# Shaping a minibinder against a ferroxidase

The target was a ferroxidase from Rhabditida.

Target sequence: MCSAVTQNEYEKAAEDTLERLSDYLDSLPERVEVSADYDVVNAMGVLTVVVSKQVGTYVINKQSPNRQLWLSSPVSGPKRYDLVDHRWIYNHDDEALDSLLTREFRKIFGSDKIDFRDHV

Starting binder: GEKEFSEEEEEEIDKLWPAFAKAIYIIIRARKNGKKVSSETKEEAIRTIKKLMKLFNDPDFRKFLDYLLKLLQ

Predicted complex (target, then binder):
């Protein structure tokens, strides 16, 4: 299902989401032990998180013509998110991007202290 | 909203998306550590990005892809 939001609403929401995510991911080493390879890069509408050599790399990027955020997860593969009621929702299973990231990062780091809810 | 990609194109993109992430990883690692990347790994990343360039018309995303190509070459 295509998003019902305007292009301007999408652009602001997407930029805000990538910024909040980048800030939270940059702060993650304060809460859990990370690999020496851990790195967060946010540039040109593309957010990249190198978790470790073993786990892999997440990429979250704007796809403005579709009014979506696209994900490459090394755990669950590619997904496309629509903005629905101020949350990014994957329409095949209705899981929010924040929920997927919380679940996957908690498993990766073995920590319940990771919570993306207010950071997407 | 309007769909930009056919179902076939979405399937092709989904197959390329992990490789897209790997291409970015390769660039980040090379720049951070100054480490050389094998010619084979670099060429695979270049092929992935060029395939994406053929699929995407969005000028902003194409600028990002072109930027990655320049860093790999």
């Amino acid at each position: 299902m295509c998003s019902a939001v305007t292009q301007n609403e999408y652009e602001k929401a997407a930029e805000d989401t990538l910024e909040r995510l980048s800030d939270y991911l940059d702060s993650l080493p304060e809460r859990v032990e990370v690999s020496a390879d851990y790195d967060v890069v946010n540039a040109m509408g593309v957010l990249t998180v190198v978790v470790s050599k073993q786990v892999g790399t997440y990429v979250i990027n704007k796809q403005s013509p579709n009014r979506q955020l696209w994900l490459s997860s090394p755990v669950s593969g590619p997904k496309r998110y629509d903005l629905v009621d101020h949350r990014w929702i994957y329409n095949h299973d209705d899981e929010a991007l924040d929920s997927l990231l919380t679940r996957e990062f908690r498993k990766i780091f073995g920590s319940d202290k990771i919570d993306f809810r207010d950071h997407v | 909203g309007e769909k930009e990609f056919s179902e076939e194109e979405e399937e092709e993109i989904d197959k390329l998306w992990p490789a897209f992430a790997k291409a970015i990883y390769i660039i980040i690692r090379a720049r951070k550590n100054g480490k050389k990347v094998s010619s084979e790994t670099k060429e695979e990343a270049i092929r992935t990005i060029k395939k994406l360039m053929k699929l995407f018309n969005d000028p902003d995303f194409r600028k990002f892809l072109d930027y990655l190509l320049k860093l790999l070459q």

All structures and binding outcomes described here are predictions drawn from models of the interface, not measurements.

## The N-terminal loop and the first helix

The first design put tryptophan in place of the binder's Phe5, and computed binding stayed about level. Phenylalanine in this loop had rested on the target's Trp70. The larger ring kept that contact and reached target Asn66, while binder Glu10 gained a salt bridge to target Arg80, all without evident benefit. The starting binder remained the reference, meaning the best design so far, on which each new design was built and against which it was judged.

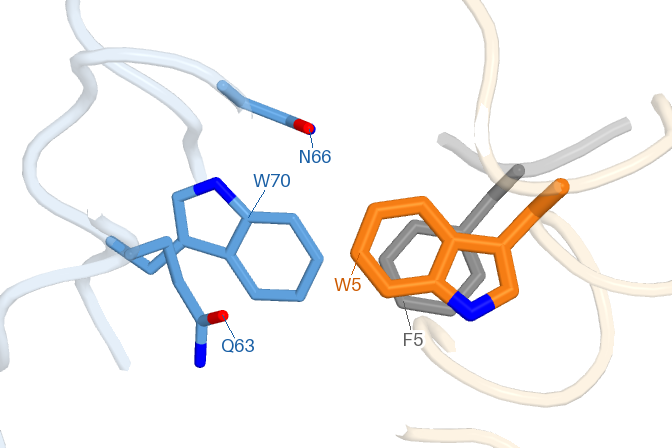
Tryptophan in place of Phe5, with the old side chain gray, the new one orange and target Gln63, Asn66 and Trp70 blue. In every panel, a dashed line is a polar contact in that particular model; the text counts only contacts that most of the models share.

With glutamine in place of Lys3, the modelled interaction got stronger. The lysine had no lasting partner, and glutamine only grazed the target's Pro65 and Asn66. Binder Glu10 also exchanged its packing against target Arg80 for a salt bridge, but that bridge had appeared in the previous design too, so the contacts do not clearly explain the gain. This design became the reference.

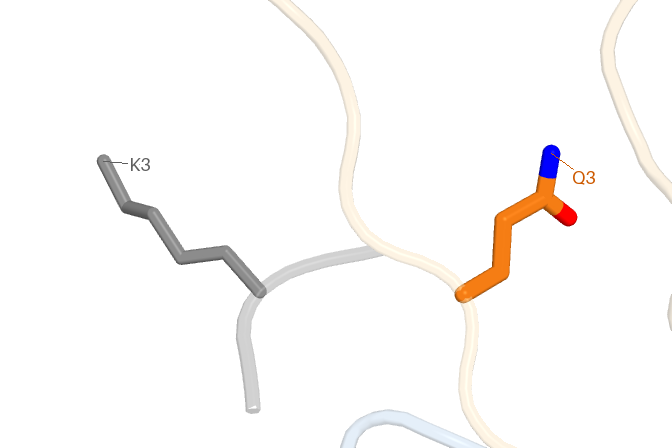
Glutamine in place of Lys3, with the old binder superimposed on the new pose.

Valine in place of Ile28, in the binder's first helix, sent computed binding sharply down. Isoleucine had lain against target Thr48, whereas valine, one carbon smaller, met target Asp39. Farther along the helix, Ala21 lost target Val59 and Tyr25 lost target Thr57, although Lys32 gained a hydrogen bond to the target's backbone. The full bulk of isoleucine probably helped to seat the helix on the target's strands.

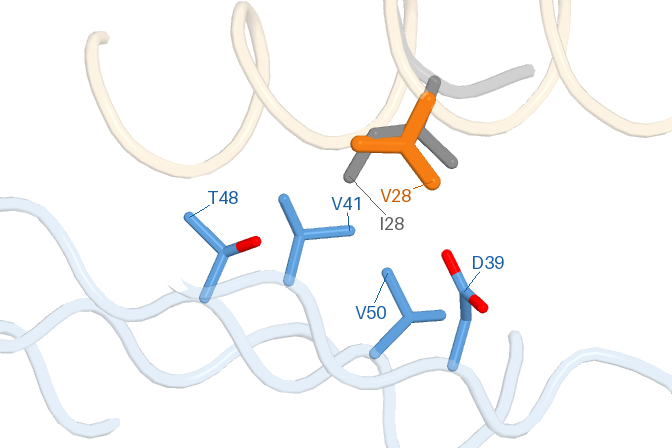
Valine in place of Ile28, with target Asp39, Val41, Thr48 and Val50.

The next design carried threonine in place of Ile13, and the modelled interaction weakened. Threonine still lay against target Trp70 and added a hydrogen bond to target Arg80, but the binder's Glu10 lost its salt bridge to that arginine and its Tyr25 left target Thr57. A small polar side chain may cover an indole ring less well than isoleucine does.

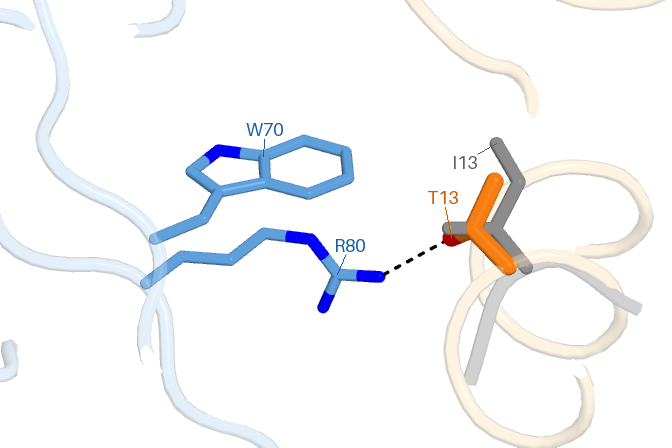
Threonine in place of Ile13, with target Trp70 and Arg80.

Aspartate in place of Gly1 left computed binding essentially unchanged. Both residues merely brushed the target's Pro65, so the added charge at the tip of the chain apparently had little to act on. Glycine was retained.

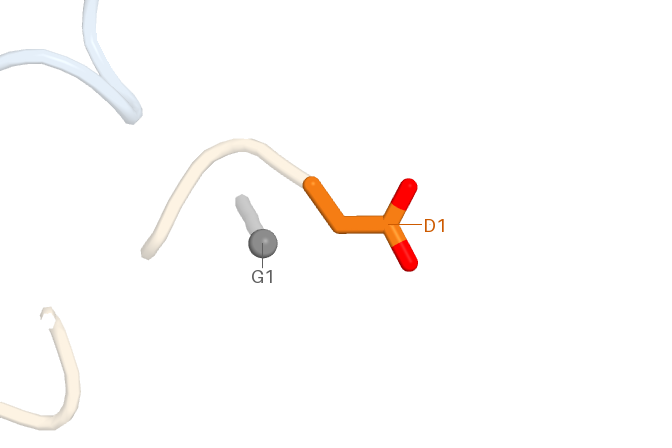
Aspartate in place of the binder's Gly1.

When the binder received threonine in place of Ile28, the modelled interaction became much weaker. Packing against target Thr48 gave way to glancing contact with target Asp39 and Val50. As with valine, binder Ala21 and Tyr25 parted from target Val59 and Thr57. Threonine and valine share a shape but differ in polarity, which suggests that lost reach was their common problem.

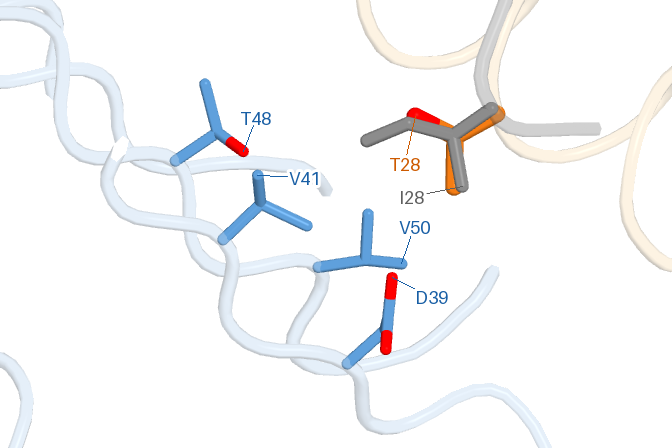
Threonine in place of Ile28, with target Asp39, Val41, Thr48 and Val50.

Tryptophan in place of Phe5 was then tried on the reference carrying Gln3, and computed binding went up. In this background phenylalanine only skimmed target Trp70, while the broader indole settled against it. The mutation had made no real difference earlier, perhaps because phenylalanine was then already making that contact. Its value thus seemed to depend on the rest of the loop. Trp5 joined Gln3 in the reference.

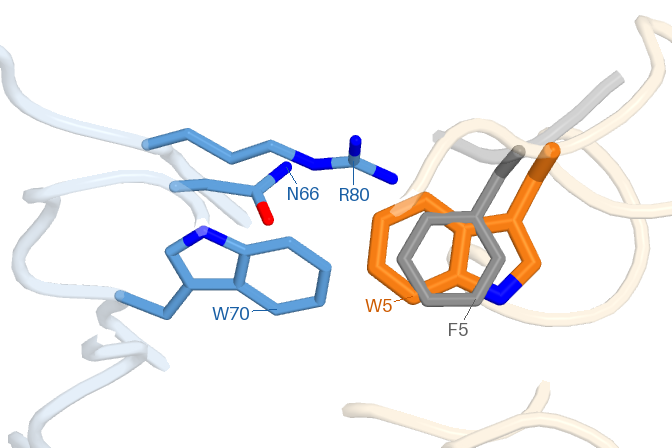
Tryptophan in place of Phe5, with target Asn66, Trp70 and Arg80.

## The binder face over the target's strands

One design combined methionine in place of Trp17 with isoleucine in place of the binder's own Thr48, and the modelled interaction got weaker. Trp17 had spanned the target's Trp70, Ser72 and Pro78, with a backbone hydrogen bond to Ser72. The slimmer methionine made only faint contact with target Asn61 and Ser72. Binder position 48, in the second helix, had no stable target contact in either form. Loss of the ring is the more visible explanation, but the mutations were not separated.

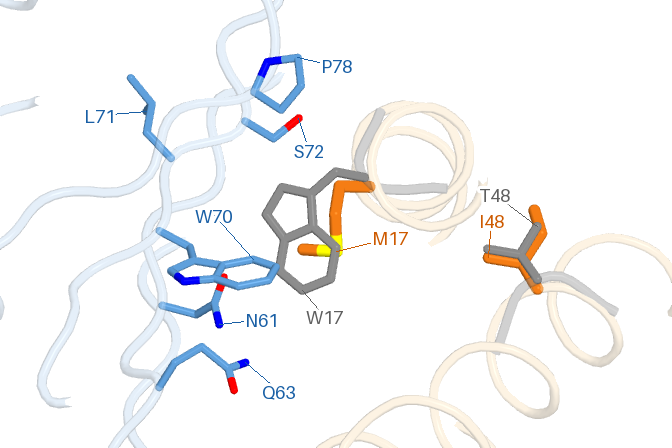
Methionine in place of Trp17 and isoleucine in place of binder Thr48, with target Asn61, Gln63, Trp70, Leu71, Ser72 and Pro78.

Asparagine in place of Ile24, together with tyrosine in place of Asp58, brought computed binding far down. Asparagine kept the packing against target Thr48 and Val59 and added a hydrogen bond to that threonine. Tyrosine, in a loop, stayed on target Pro65 and hydrogen-bonded to neighbouring Ser64. Meanwhile binder Glu2 and Gln3 lost their hold on target Asn66. Burying an amide may have cost more than its hydrogen bond repaid, or the tyrosine may have displaced the N-terminal loop.

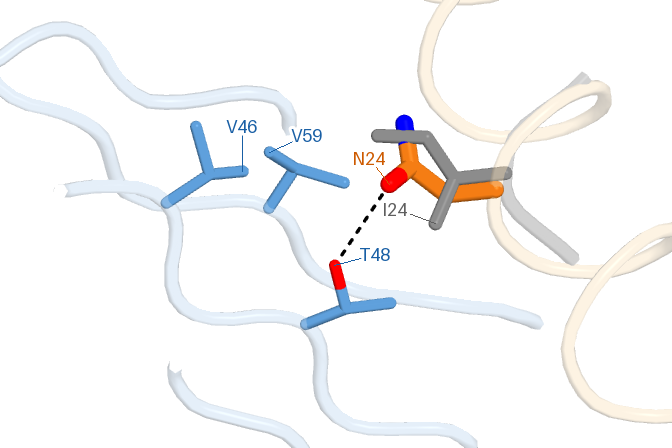
Asparagine in place of Ile24, with target Val46, Thr48 and Val59.

With methionine in place of both Trp17 and Ile28, the modelled interaction held roughly steady. Met17 kept target Trp70 but gave up Ser72 and Pro78. Met28 retained isoleucine's contacts with target Thr48 and Val50 and extended to Asp39 and Val41. Wider coverage at one site may have offset the loss at the other, though neither mutation was tested alone. The reference was unchanged.

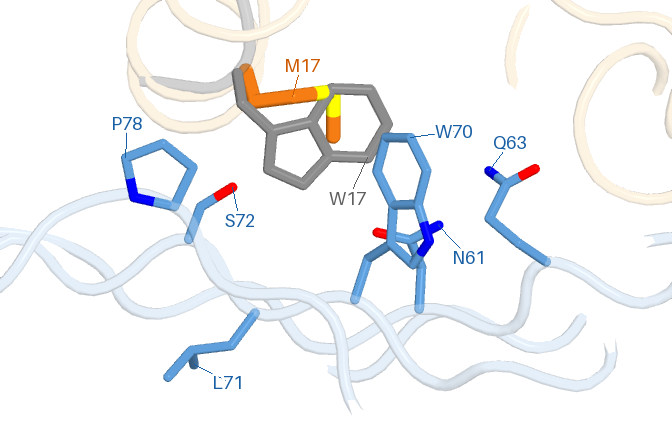
Methionine in place of Trp17, with target Asn61, Gln63, Trp70, Leu71, Ser72 and Pro78.

Tyrosine in place of Phe56 made the modelled interaction far weaker. This loop phenylalanine had nestled against the target's Gln63 and Trp70. Tyrosine hydrogen-bonded to Gln63 and leaned on target Pro65 instead, and the whole binder shifted, its Trp5 leaving Trp70 and its Glu2 and Gln3 releasing target Asn66. A hydroxyl needs both room and a polar partner, and accommodating this one seems to have disturbed the aromatic cluster.

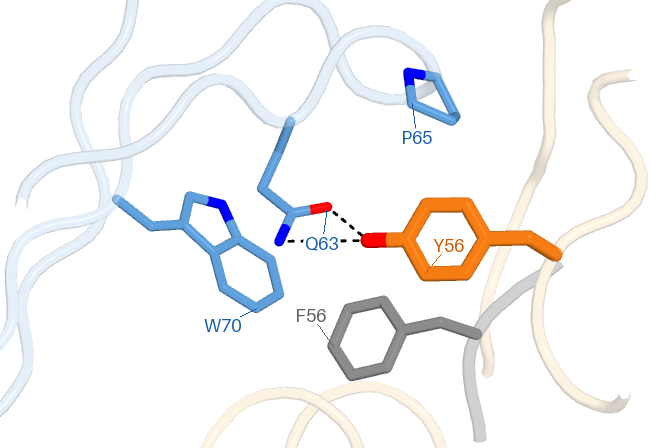
Tyrosine in place of Phe56, with target Gln63, Pro65 and Trp70.

A design with histidine in place of Tyr25 followed, and computed binding went down. Histidine preserved the packing against target Val50 and Thr57 and even added a hydrogen bond to Thr57, so the contacts alone do not account for the decline. The smaller, more polar ring may have covered the valine less effectively.

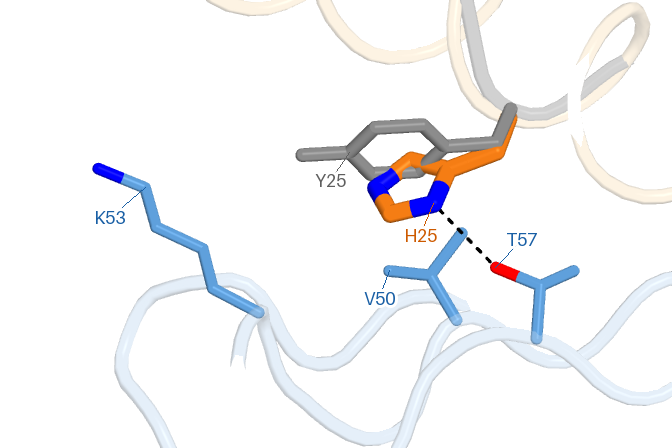
Histidine in place of Tyr25, with target Val50, Lys53 and Thr57.

## Around the target's Met44 and Trp70

Methionine in place of Ile28 was paired with glutamate in place of Lys63, and computed binding fell steeply. Met28 again spread across target Asp39, Val41, Thr48 and Val50, while glutamate in the third helix lay against target Met44, as lysine had. No lost contact explains the fall. The charge reversal might be unfavorable near a surface bearing aspartates, but the methionine could also have contributed.

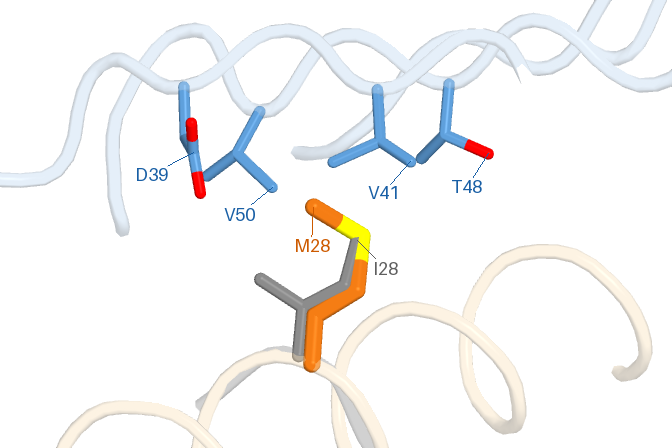
Methionine in place of Ile28, with target Asp39, Val41, Thr48 and Val50.

Alanine in place of Lys63 made little difference to the modelled interaction. The short side chain scarcely reached target Met44, implying that neither lysine's packing nor its positive charge was essential. Any harm from glutamate in the previous design was therefore more likely due to adding an acid than to removing a base. The reference kept Lys63.

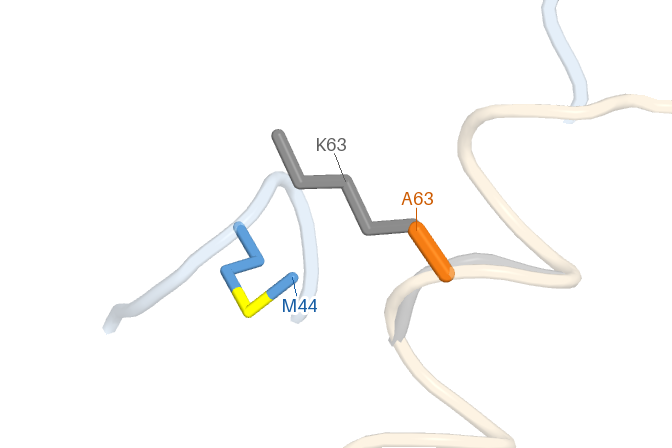
Alanine in place of Lys63, with target Met44.

With isoleucine in place of Trp5, computed binding dropped a long way. Isoleucine still met target Trp70, but binder Glu2 and Gln3 came away from target Asn66, and binder Trp17 lost its backbone hydrogen bond to target Ser72. Hydrophobicity alone was apparently insufficient here. A flat aromatic ring may position the loop in a way that a branched side chain cannot.

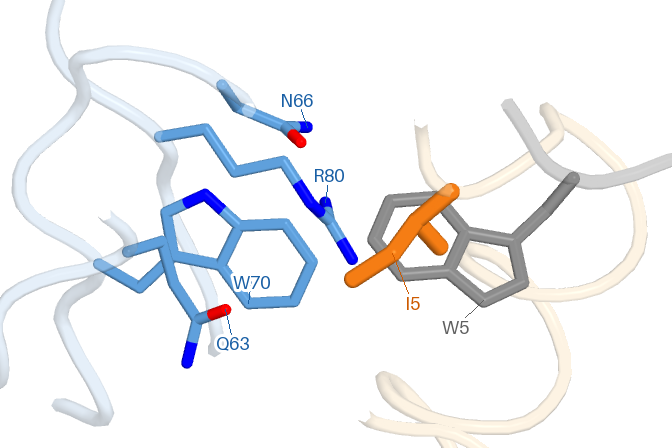
Isoleucine in place of Trp5, with target Gln63, Asn66, Trp70 and Arg80.

Tryptophan in place of Phe64, in the third helix, greatly weakened the modelled interaction. Both rings sat on the target's Met44 and Val46, while elsewhere binder Ala21 lost target Val59 and binder Glu2 gained target Pro65. These modest changes hardly explain so large an effect, although the bulkier ring may have propped the first helix away from the strands.

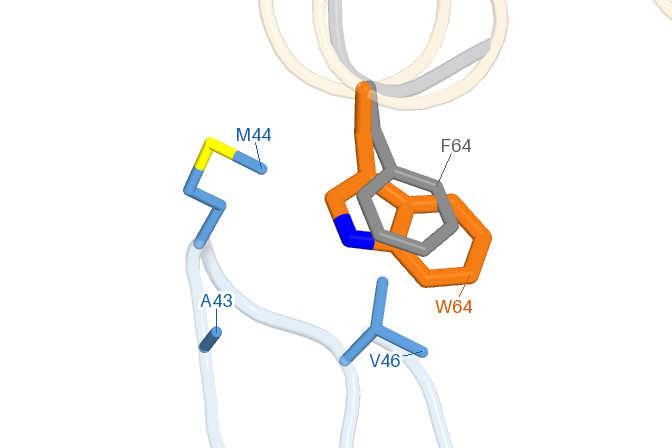
Tryptophan in place of Phe64, with target Ala43, Met44 and Val46.

## From the N-terminus to the middle of the first helix

Proline in place of Glu2 came with aspartate in place of Glu10, and the modelled interaction grew stronger. Proline kept the contact with target Asn66 but lacked glutamate's backbone hydrogen bond to target Pro65. Aspartate maintained the salt bridge to target Arg80. With no new contact to explain the gain, reduced flexibility is one possibility, since proline restrains the backbone and aspartate has less side chain to immobilize. Neither mutation can be credited alone, and both entered the reference.

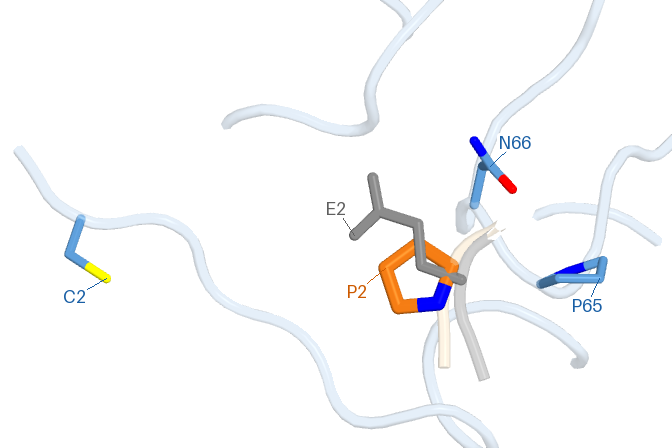
Proline in place of Glu2, with target Cys2, Pro65 and Asn66.

In a design with proline in place of Ala21 and glutamate in place of Ile46, computed binding went down. Alanine had touched target Val59, and proline added Thr57 and Ser72, but binder Tyr25 lost Thr57 and binder Ile28 lost target Val50. Proline cannot donate a helical backbone hydrogen bond and may have distorted the first helix. Position 46 made no persistent target contact, although a charge there could have unsettled the binder's fold.

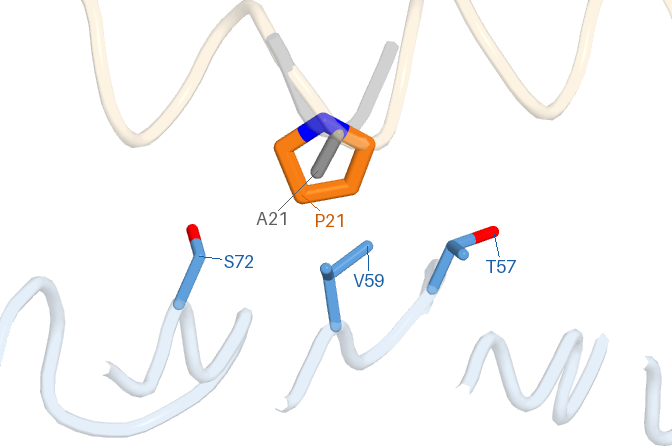
Proline in place of Ala21, with target Thr57, Val59 and Ser72.

Valine in place of Glu4, combined with proline in place of Ala21, also gave a weaker modelled interaction. Position 4 had no regular partner before or after. Proline again met target Thr57, Val59 and Ser72, while binder Tyr25 left Thr57 and binder Ile28 left target Thr48 and Val50. Similar losses with different companion mutations point toward the proline, though it was never tested alone.

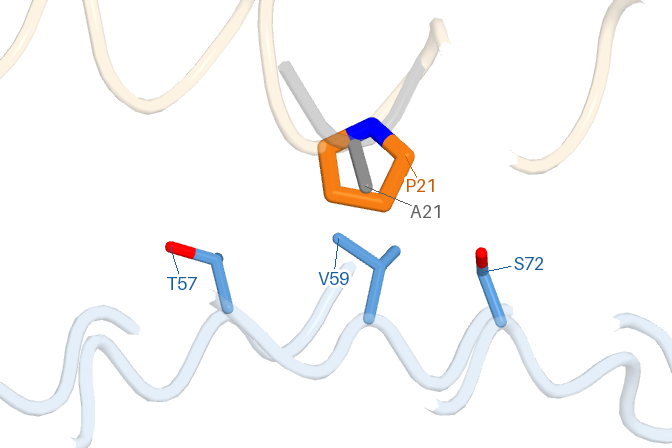
Proline in place of Ala21, shown beside target Thr57, Val59 and Ser72.

## What the target wants from a binder

The best design overall carried Pro2, Gln3, Trp5 and Asp10. Its modelled interaction was far stronger than that of the starting binder, and its interface was predicted with confidence.

Final binder: GPQEWSEEEDEEIDKLWPAFAKAIYIIIRARKNGKKVSSETKEEAIRTIKKLMKLFNDPDFRKFLDYLLKLLQ

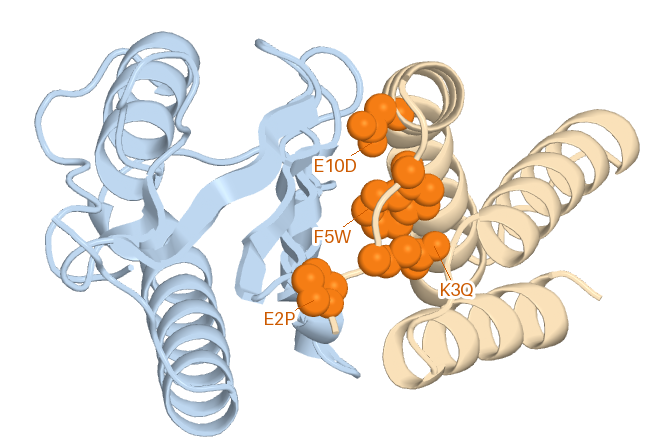
The whole final complex, with the target pale blue, the binder pale orange and the side chains that differ from the start as orange spheres.

The predictions favor a binder that surrounds the target's Trp70 with large nonpolar side chains: tryptophan at position 5, isoleucine at 13, phenylalanine at 56 and, on less direct evidence, tryptophan at 17. Beside this cluster, acidic residues at binder positions 10 and 14 pair with target Arg80, and Pro2 and Gln3 hold the N-terminal loop against target Asn66.

Across the target's strands, they favor an undistorted helix presenting alanine at 21, isoleucine at 24, tyrosine at 25 and a hydrophobic side chain with isoleucine's reach at 28. The target's Met44 and Val46 suit phenylalanine at binder position 64, with Tyr67 also covering the methionine. Binder positions 1 and 63 tolerated aspartate and alanine, respectively.

The models argue against shortening residue 28, removing the ring at 5, enlarging the ring at 64 or making 13, 25 or 56 more polar. Proline at 21, asparagine at 24, tyrosine at 58 and glutamate at 63 are also suspect, though each appeared only alongside another mutation. On this surface, designs that traded a well-fitted hydrophobic side chain for a new hydrogen bond repeatedly had lower computed binding.